User: How does a small protein grip a sheet where charged side chains lie right beside exposed aromatic rings and open backbone? That is the problem posed by this site on single-stranded DNA-binding protein.

The target sequence: MAGETIITVVGNLTADPELRFTQNGLPVASFTIASTPRSFDRTAQEWKDGDALFLRASCWREFAEHVAGSLTKGMRVIATGRLRQRAYQDREGVQRTAIELEVDEIGPSLRYATAQVTRAARTDGQQRPAASAPVEEQWATSEPPAGEWAGGFGDDTPF

The starting minibinder, 90 residues: SEEFEKLAKEYKDLMVEVIEKGLKDKFFSLVKNKSESQKIALYNAYDNAYDYYENGEPEQAKEIFEFAAKILFKEKDLEKFKDKLKEFLQ

Modelled complex:
Amino acid sequence: MAGETIITVVGNLTADPELRFTQNGLPVASFTIASTPRSFDRTAQEWKDGDALFLRASCWREFAEHVAGSLTKGMRVIATGRLRQRAYQDREGVQRTAIELEVDEIGPSLRYATAQVTRAARTDGQQRPAASAPVEEQWATSEPPAGEWAGGFGDDTPF
Amino acid sequence: SEEFEKLAKEYKDLMVEVIEKGLKDKFFSLVKNKSESQKIALYNAYDNAYDYYENGEPEQAKEIFEFAAKILFKEKDLEKFKDKLKEFLQ
């Protein structure tokens, strides 16, 4: 679409996505991405204060169900979408604005983690075979894989 | 650390009370001496949490405050600020 503001955000989920349904039954997932780019002062060996950004994000329909079923609190994600400003009045009639990301694509960041991907079953009337799709084993995700540099040694594996 | 996690959880509950009592402006007077970057991040976290709270999602608001506490403060600073915030809310 012409004139839309498309951005890419990398950050961590502050909570599990919340899946809700509108009055018409349309799924929507809501979550917040905390973008904390490194502003590390090497001289002082510490974080710079106040460079975090909290961005509310949402996605719709079947995509929302995939997101809510896949992503959890604390996960580092890469999201791209359309930046929106929404005006509303609070309970006291005060005019307020919110900045939100309408997510077009999102995935787990693999900089510090590995992932298993399961193809989603088609839901347009062919759901019975979806029960036969295996759920991939998850490693113990509380520990990183055998060091991030060790993952580079597996570069000869099929992509 | 375990102490930092406890402090972050206490902070989030106090910040929800700030929202409930409509004390945004007074709260931000307490952070007046923080760097501009830290103040901007605190404002951004607050506005996002407030939006959740006003739309009936207070647990999401709490999660934002808990997360913000852990990335915007060092442990000893969080403890001091939490105590100051407690006193302010009395």

Model: It begins by laying its third and fourth helices across the strands. Structures and outcomes here are all computed, with no lab measurement behind them. Each round is compared with the parent sequence, the best so far, and edits carry forward only if they improve on it.

User: Binder N44 hydrogen-bonds to target F54's backbone, E57 pairs with target R20 and R56, and Q60 bonds to target D16's backbone. What's the verdict on N44L/E57G/Q60E?

Model: Unfavorable: much weaker predicted binding, with no reliable pose. Disturbing several polar contacts together may be the cause.

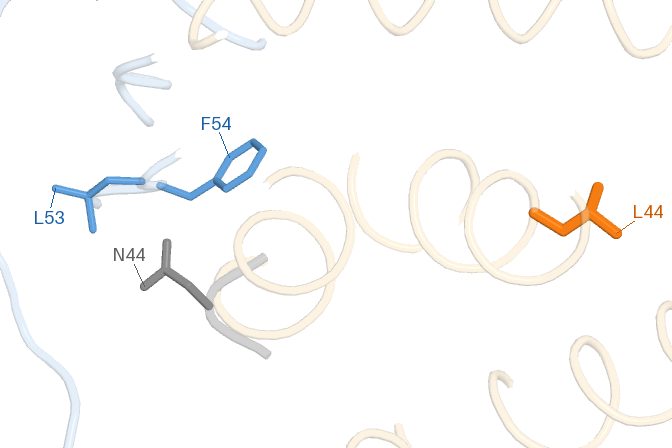
N44L, overlaid on the parent pose near target L53 and F54, with the old side chain gray, the new orange and target residues blue. The close-ups each come from a single predicted structure, whose polar contacts are dashed; the text goes by what most predictions agree on, which may be fewer bonds.

User: Does E57A alone, at that partner of target R20 and R56, reduce affinity?

Model: Yes, predicted affinity falls. Alanine only grazes target F159, and is probably too short and nonpolar to engage this charged patch.

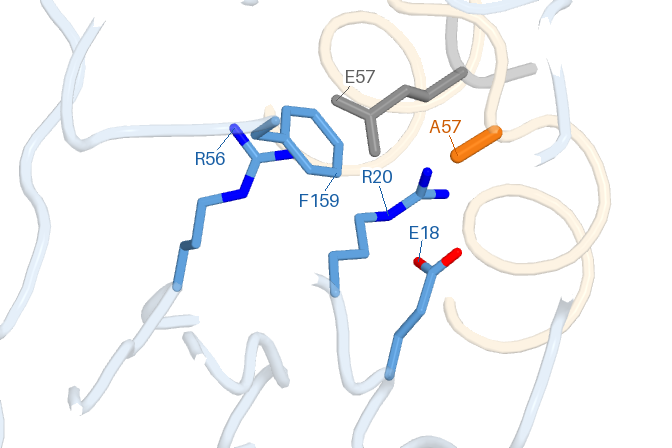
E57A with target E18, R20, R56 and F159.

User: Binder D51 pairs with target R56 and R86 but sits near target E100, while binder E63 contacts target A15 and K73. Does D51L/E63D push affinity up or down?

Model: Up, in the prediction, so both edits stay. L51 packs against target R56 and Y88, and D63 keeps both partners. Leucine may suit the arginine's stem and the ring while easing repulsion from E100, though neither edit is tested alone.

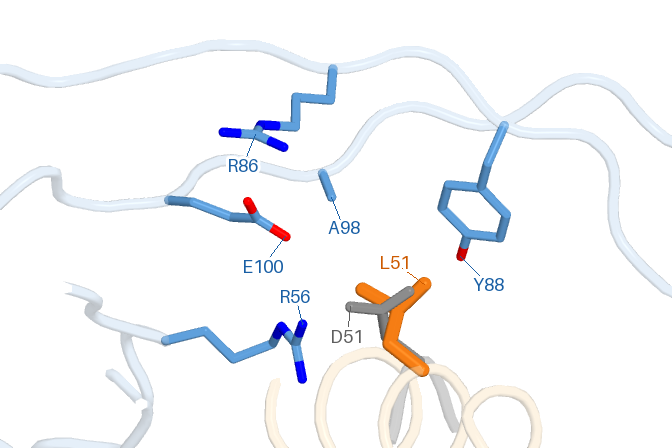
D51L with target R56, R86, Y88 and E100.

User: Binder K24 lies near the like-charged target R96, and E57 pairs with target R20 beside E18. What's the verdict on K24M/E57R?

Model: Unfavorable: weaker predicted binding. M24 rests on R96, while R57 pairs with E18 but faces R20's positive charge. These contacts don't reveal which edit is costly.

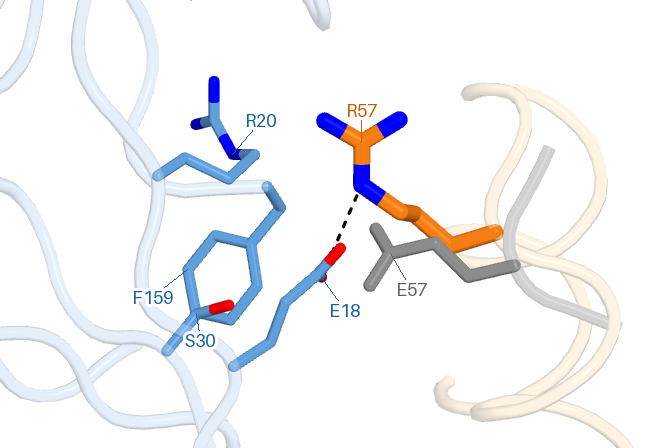
E57R with target E18, R20 and S30.

User: Binder D63 contacts target A15 and K73, and F67 covers target N12, T14, A34 and F54. Does D63E/F67H reduce affinity?

Model: Yes, predicted affinity drops sharply, and no dependable pose emerges. Since E63 was present at the start, suspicion falls on histidine, a more polar cover for that patch.

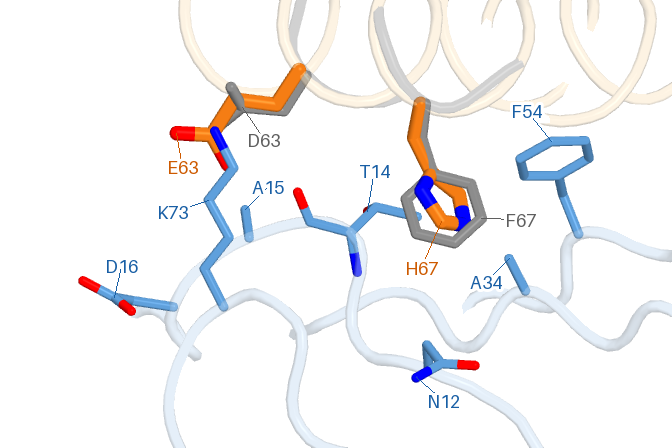
F67H and D63E, overlaid on the parent pose near target N12, T14, A34, F54 and K73.

User: Binder K24 still neighbors target R96, and L72 just brushes target A52. Up or down with K24Y/L72M?

Model: Far down, as modelled. Y24 lies against R96 and hydrogen-bonds to it, while M72 finds no lasting partner. Binder L51 leaves target R56 and binder I19 loses its backbone bond to target R91, which may outweigh the gains.

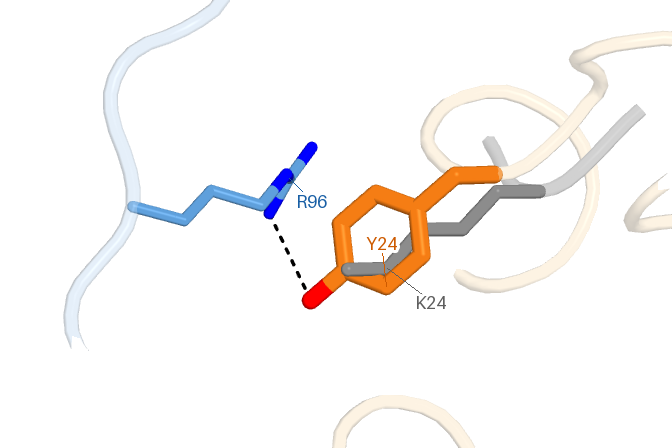
K24Y with target R96.

User: Binder N48 bonds to target F54's backbone and packs against F54 and R56. What's the verdict on N48A?

Model: Unfavorable: weaker computed binding. Alanine hardly reaches either residue, and binder N44 also loses its hold on F54. The amide probably anchors the helix to the strand's exposed backbone.

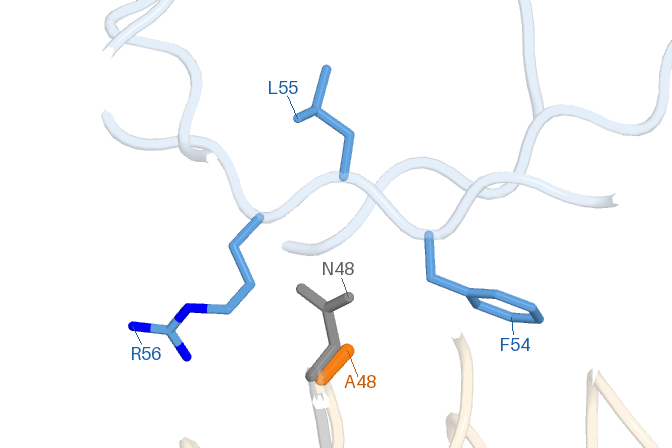
N48A with target F54, L55 and R56.

User: Binder L72 makes only that glancing contact with target A52. Does L72R reduce affinity?

Model: Yes, the predicted loss is large, with no trustworthy pose. So faint a contact doesn't explain it; leucine may support the binder's own packing.

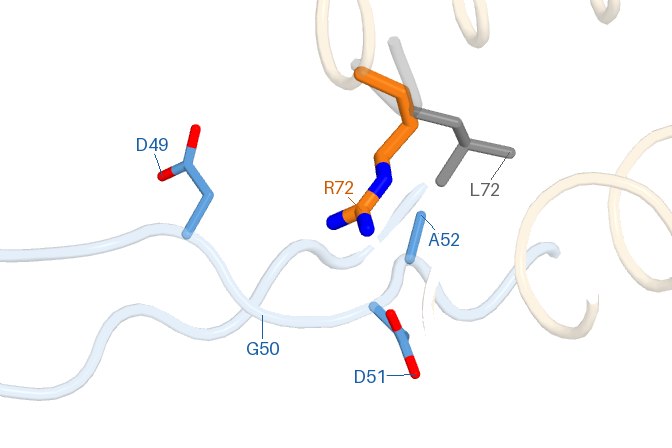
L72R with target D49, G50, D51 and A52.

User: Binder N55 scarcely meets target R20 and R56. Which way does N55E move affinity?

Model: Up, by prediction, and it joins the parent sequence. E55 forms salt bridges with target R56 and R86, the pair that binder D51 once engaged. Restoring an acid beside them, while keeping L51, likely explains the gain.

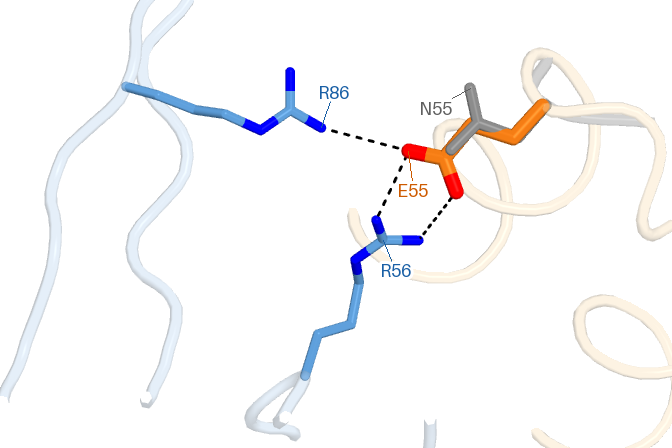
N55E with target R56 and R86.

User: Binder Y52 bonds to target T32 and F31's backbone, E57 pairs with target R20, and D63 with target K73. What's the verdict on Y52F/E57Y/D63K?

Model: Unfavorable: much weaker predicted binding. F52 packs against target S30, F31 and R56 but lacks the hydroxyl for hydrogen bonding. Y57 bonds to R20 without a charge pair, and K63 retains only target A15. Any of these losses could contribute.

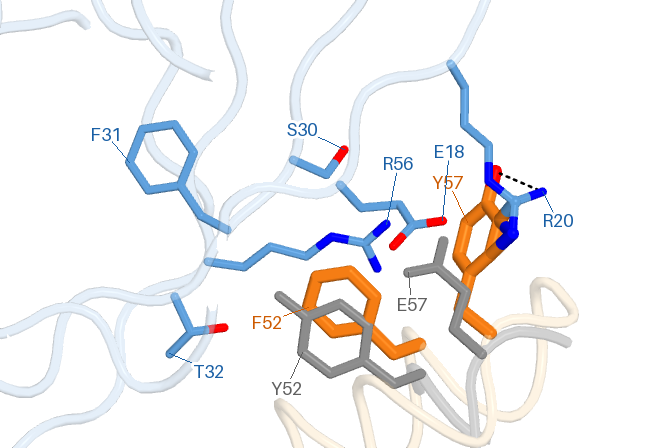
Y52F and E57Y with target R20, S30, F31, T32 and R56.

User: Binder E57 sits between target E18 and R20, and Q60 skims the target around A15, E18 and S30. Does E57R/Q60M reduce affinity?

Model: No, it raises predicted affinity, and both are kept. R57 pairs with E18 and bonds to S30, while M60 packs against both. E57R lost ground alongside K24M, so its value may depend on its neighbors, or the other edit may drive each result.

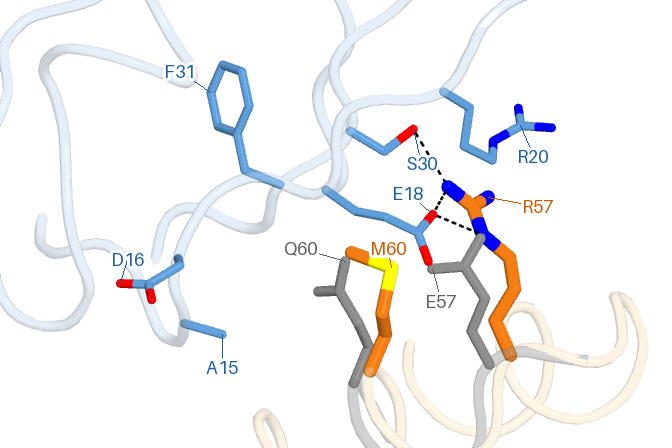
E57R and Q60M with target E18, R20 and S30.

User: Binder K24 is near target R96, A45 rests on target F54, and F67 spans target N12, T14, A34 and F54. Up or down with K24L/A45G/F67M?

Model: Steeply down, in the prediction. L24 leans on R96, but G45 nearly loses F54 and M67 no longer reaches N12. Thinner nonpolar packing is a plausible cause.

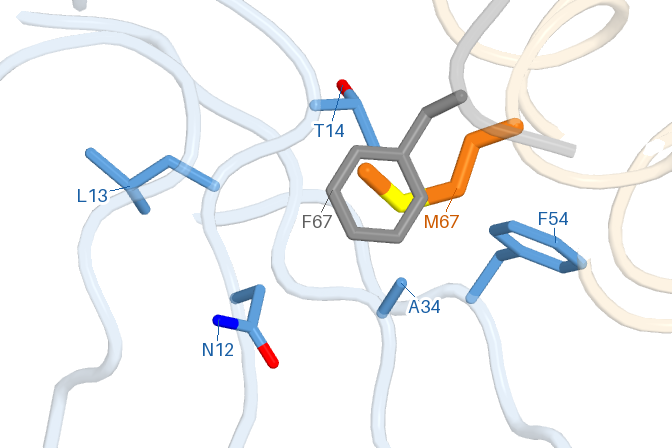
F67M with target N12, T14, A34 and F54.

User: Binder E20 makes a backbone bond to target R91, A45 touches target F54, and Y52 contacts target F31, T32 and R56. What's the verdict on E20L/A45L/Y52I?

Model: Unfavorable: far weaker predicted binding, without a credible pose. Isoleucine cannot supply tyrosine's hydrogen bonds, and L45 may crowd F54, but the effects can't be separated.

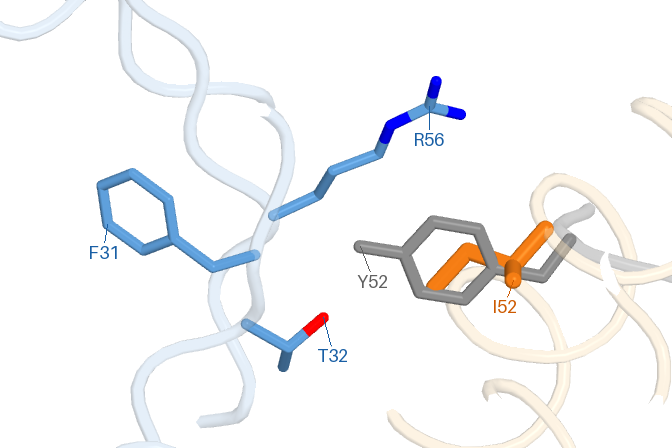
Y52I with target F31, T32 and R56.

User: Binder Y50 contacts target Y88, D90 and R91, I64 packs against target T32 and F54, and E66 pairs with target K73. Does Y50K/I64Y/E66D reduce affinity?

Model: Yes, greatly, according to the prediction, and the pose becomes uncertain. Removing one ring and forcing another into a snug spot could both hurt.

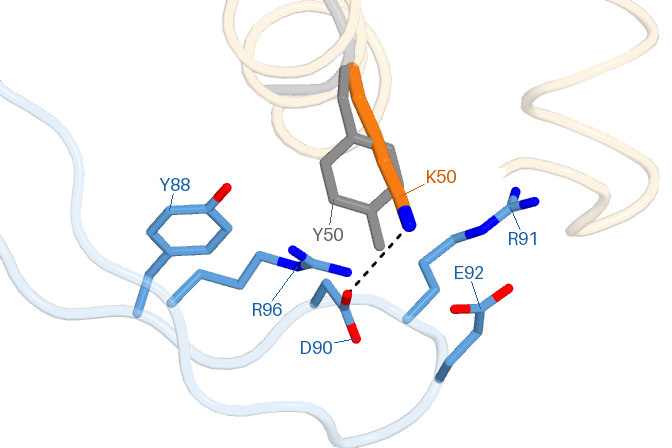
Y50K with target Y88, D90 and R91.

User: Binder I40 grazes target D51, A41 rests on target A52, and N44 packs against target L53 and F54, bonding to F54's backbone. Which way does I40N/A41G/N44S take affinity?

Model: Up, as computed, so all three carry forward. N40 hydrogen-bonds to target D51, G41 makes little contact, and S44 keeps the backbone bond. Binder N48 also gains a bond to target R56's backbone. Smaller side chains may let the helix settle better, though no single edit can be credited.

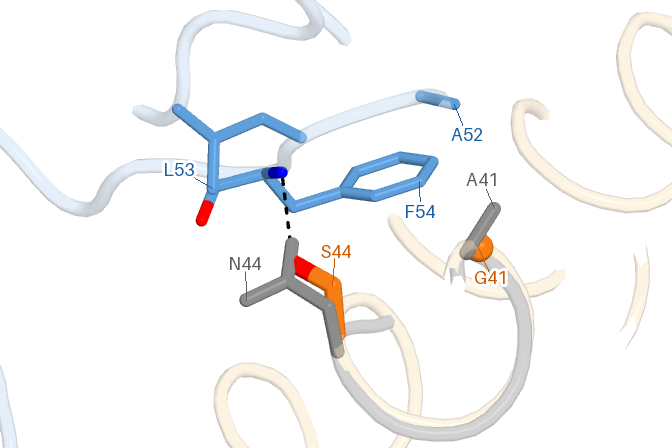
N44S and A41G with target A52, L53 and F54.

User: Binder K24 remains beside target R96, and A45 against target F54. What's the verdict on K24R/A45D?

Model: Unfavorable: much weaker predicted binding. R24 presses against the like-charged R96, D45 puts a charge against F54's ring, and binder N48 loses its bond to target R56. Either mismatch could be responsible.

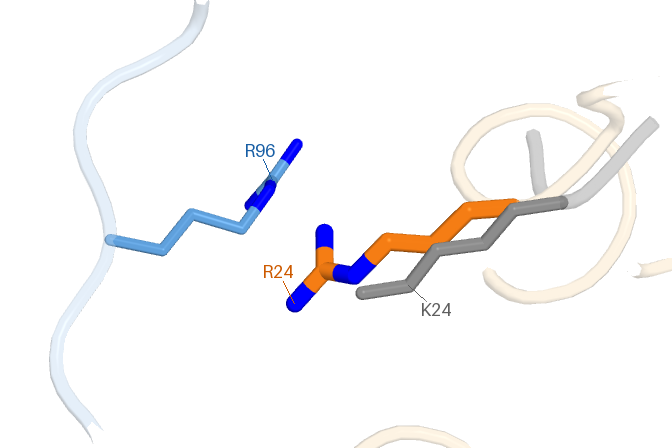
K24R with target R96.

User: Binder S37 hydrogen-bonds to target D51. Does S37P reduce affinity?

Model: No, predicted affinity is about the same, so the parent sequence stands. Proline only brushes target G50 and D51, suggesting that this peripheral bond adds little.

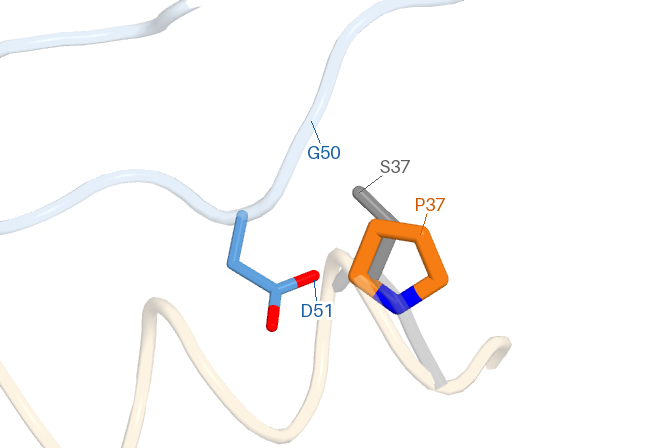
S37P with target G50 and D51.

User: Binder N48 bonds to the backbone of target F54 and R56, L51 packs against target R56 and Y88, and E54 pairs with target R91. Up or down with N48L/L51F/E54A?

Model: Far down, by prediction. L48 packs against target T32, F54, L55 and R56, and F51 also reaches target A98, but N48's backbone bonds and E54's salt bridge vanish. Extra packing apparently cannot replace them, consistent with N48A.

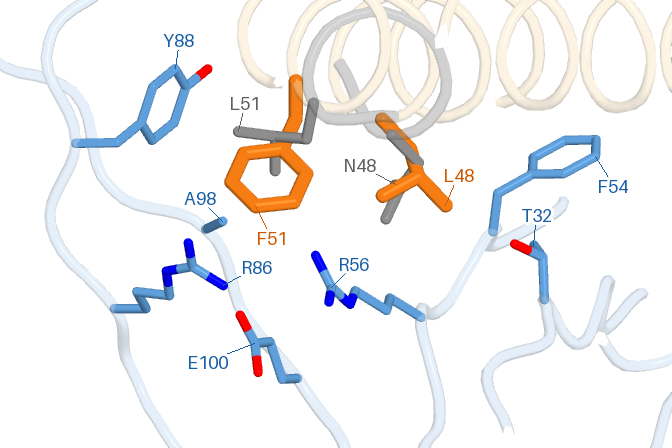
N48L and L51F with target T32, F54, R56, Y88 and A98.

User: Which design comes out best, and what does this target want?

Model: The best carries I40N/A41G/N44S/D51L/N55E/E57R/Q60M/E63D. It has a confidently modelled interface and is predicted to bind far better than the start.

Its sequence: SEEFEKLAKEYKDLMVEVIEKGLKDKFFSLVKNKSESQKNGLYSAYDNAYLYYEEGRPEMAKDIFEFAAKILFKEKDLEKFKDKLKEFLQ

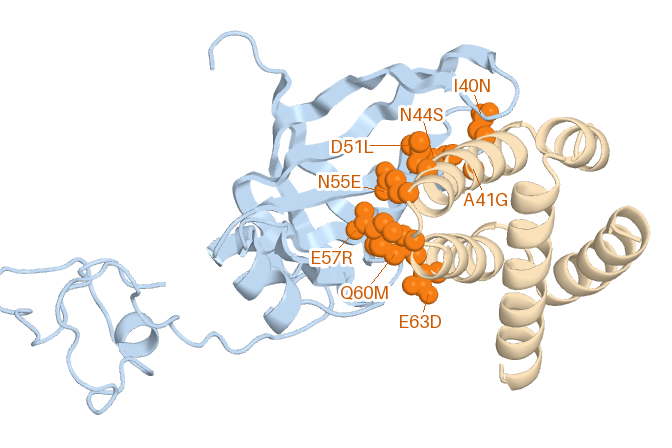
The final complex, with the target pale blue, the binder pale orange and side chains that differ from the start as orange spheres.

The predictions favor polar side chains at binder 44 and 48 that hydrogen-bond to the target's backbone at F54 and R56, with compact nonpolar A45 and I64 against F54's ring. Around target R56, they favor leucine at binder 51 for packing and glutamate at 55 for charge pairing. The clearest single-edit evidence supports N48, E55, L72 and a side chain at 57 able to make polar contacts.

Grouped edits suggest keeping binder Y50 against target Y88, Y52 bonded to target F31 and T32, and F67 over target N12, T14 and A34. They also favor binder R57 with M60 near target E18, and binder N40 beside target D51.

The predictions argue against trading backbone hydrogen bonds for bulk, placing charge at binder 45 or 72, and assuming that a residue with few contacts is free to change.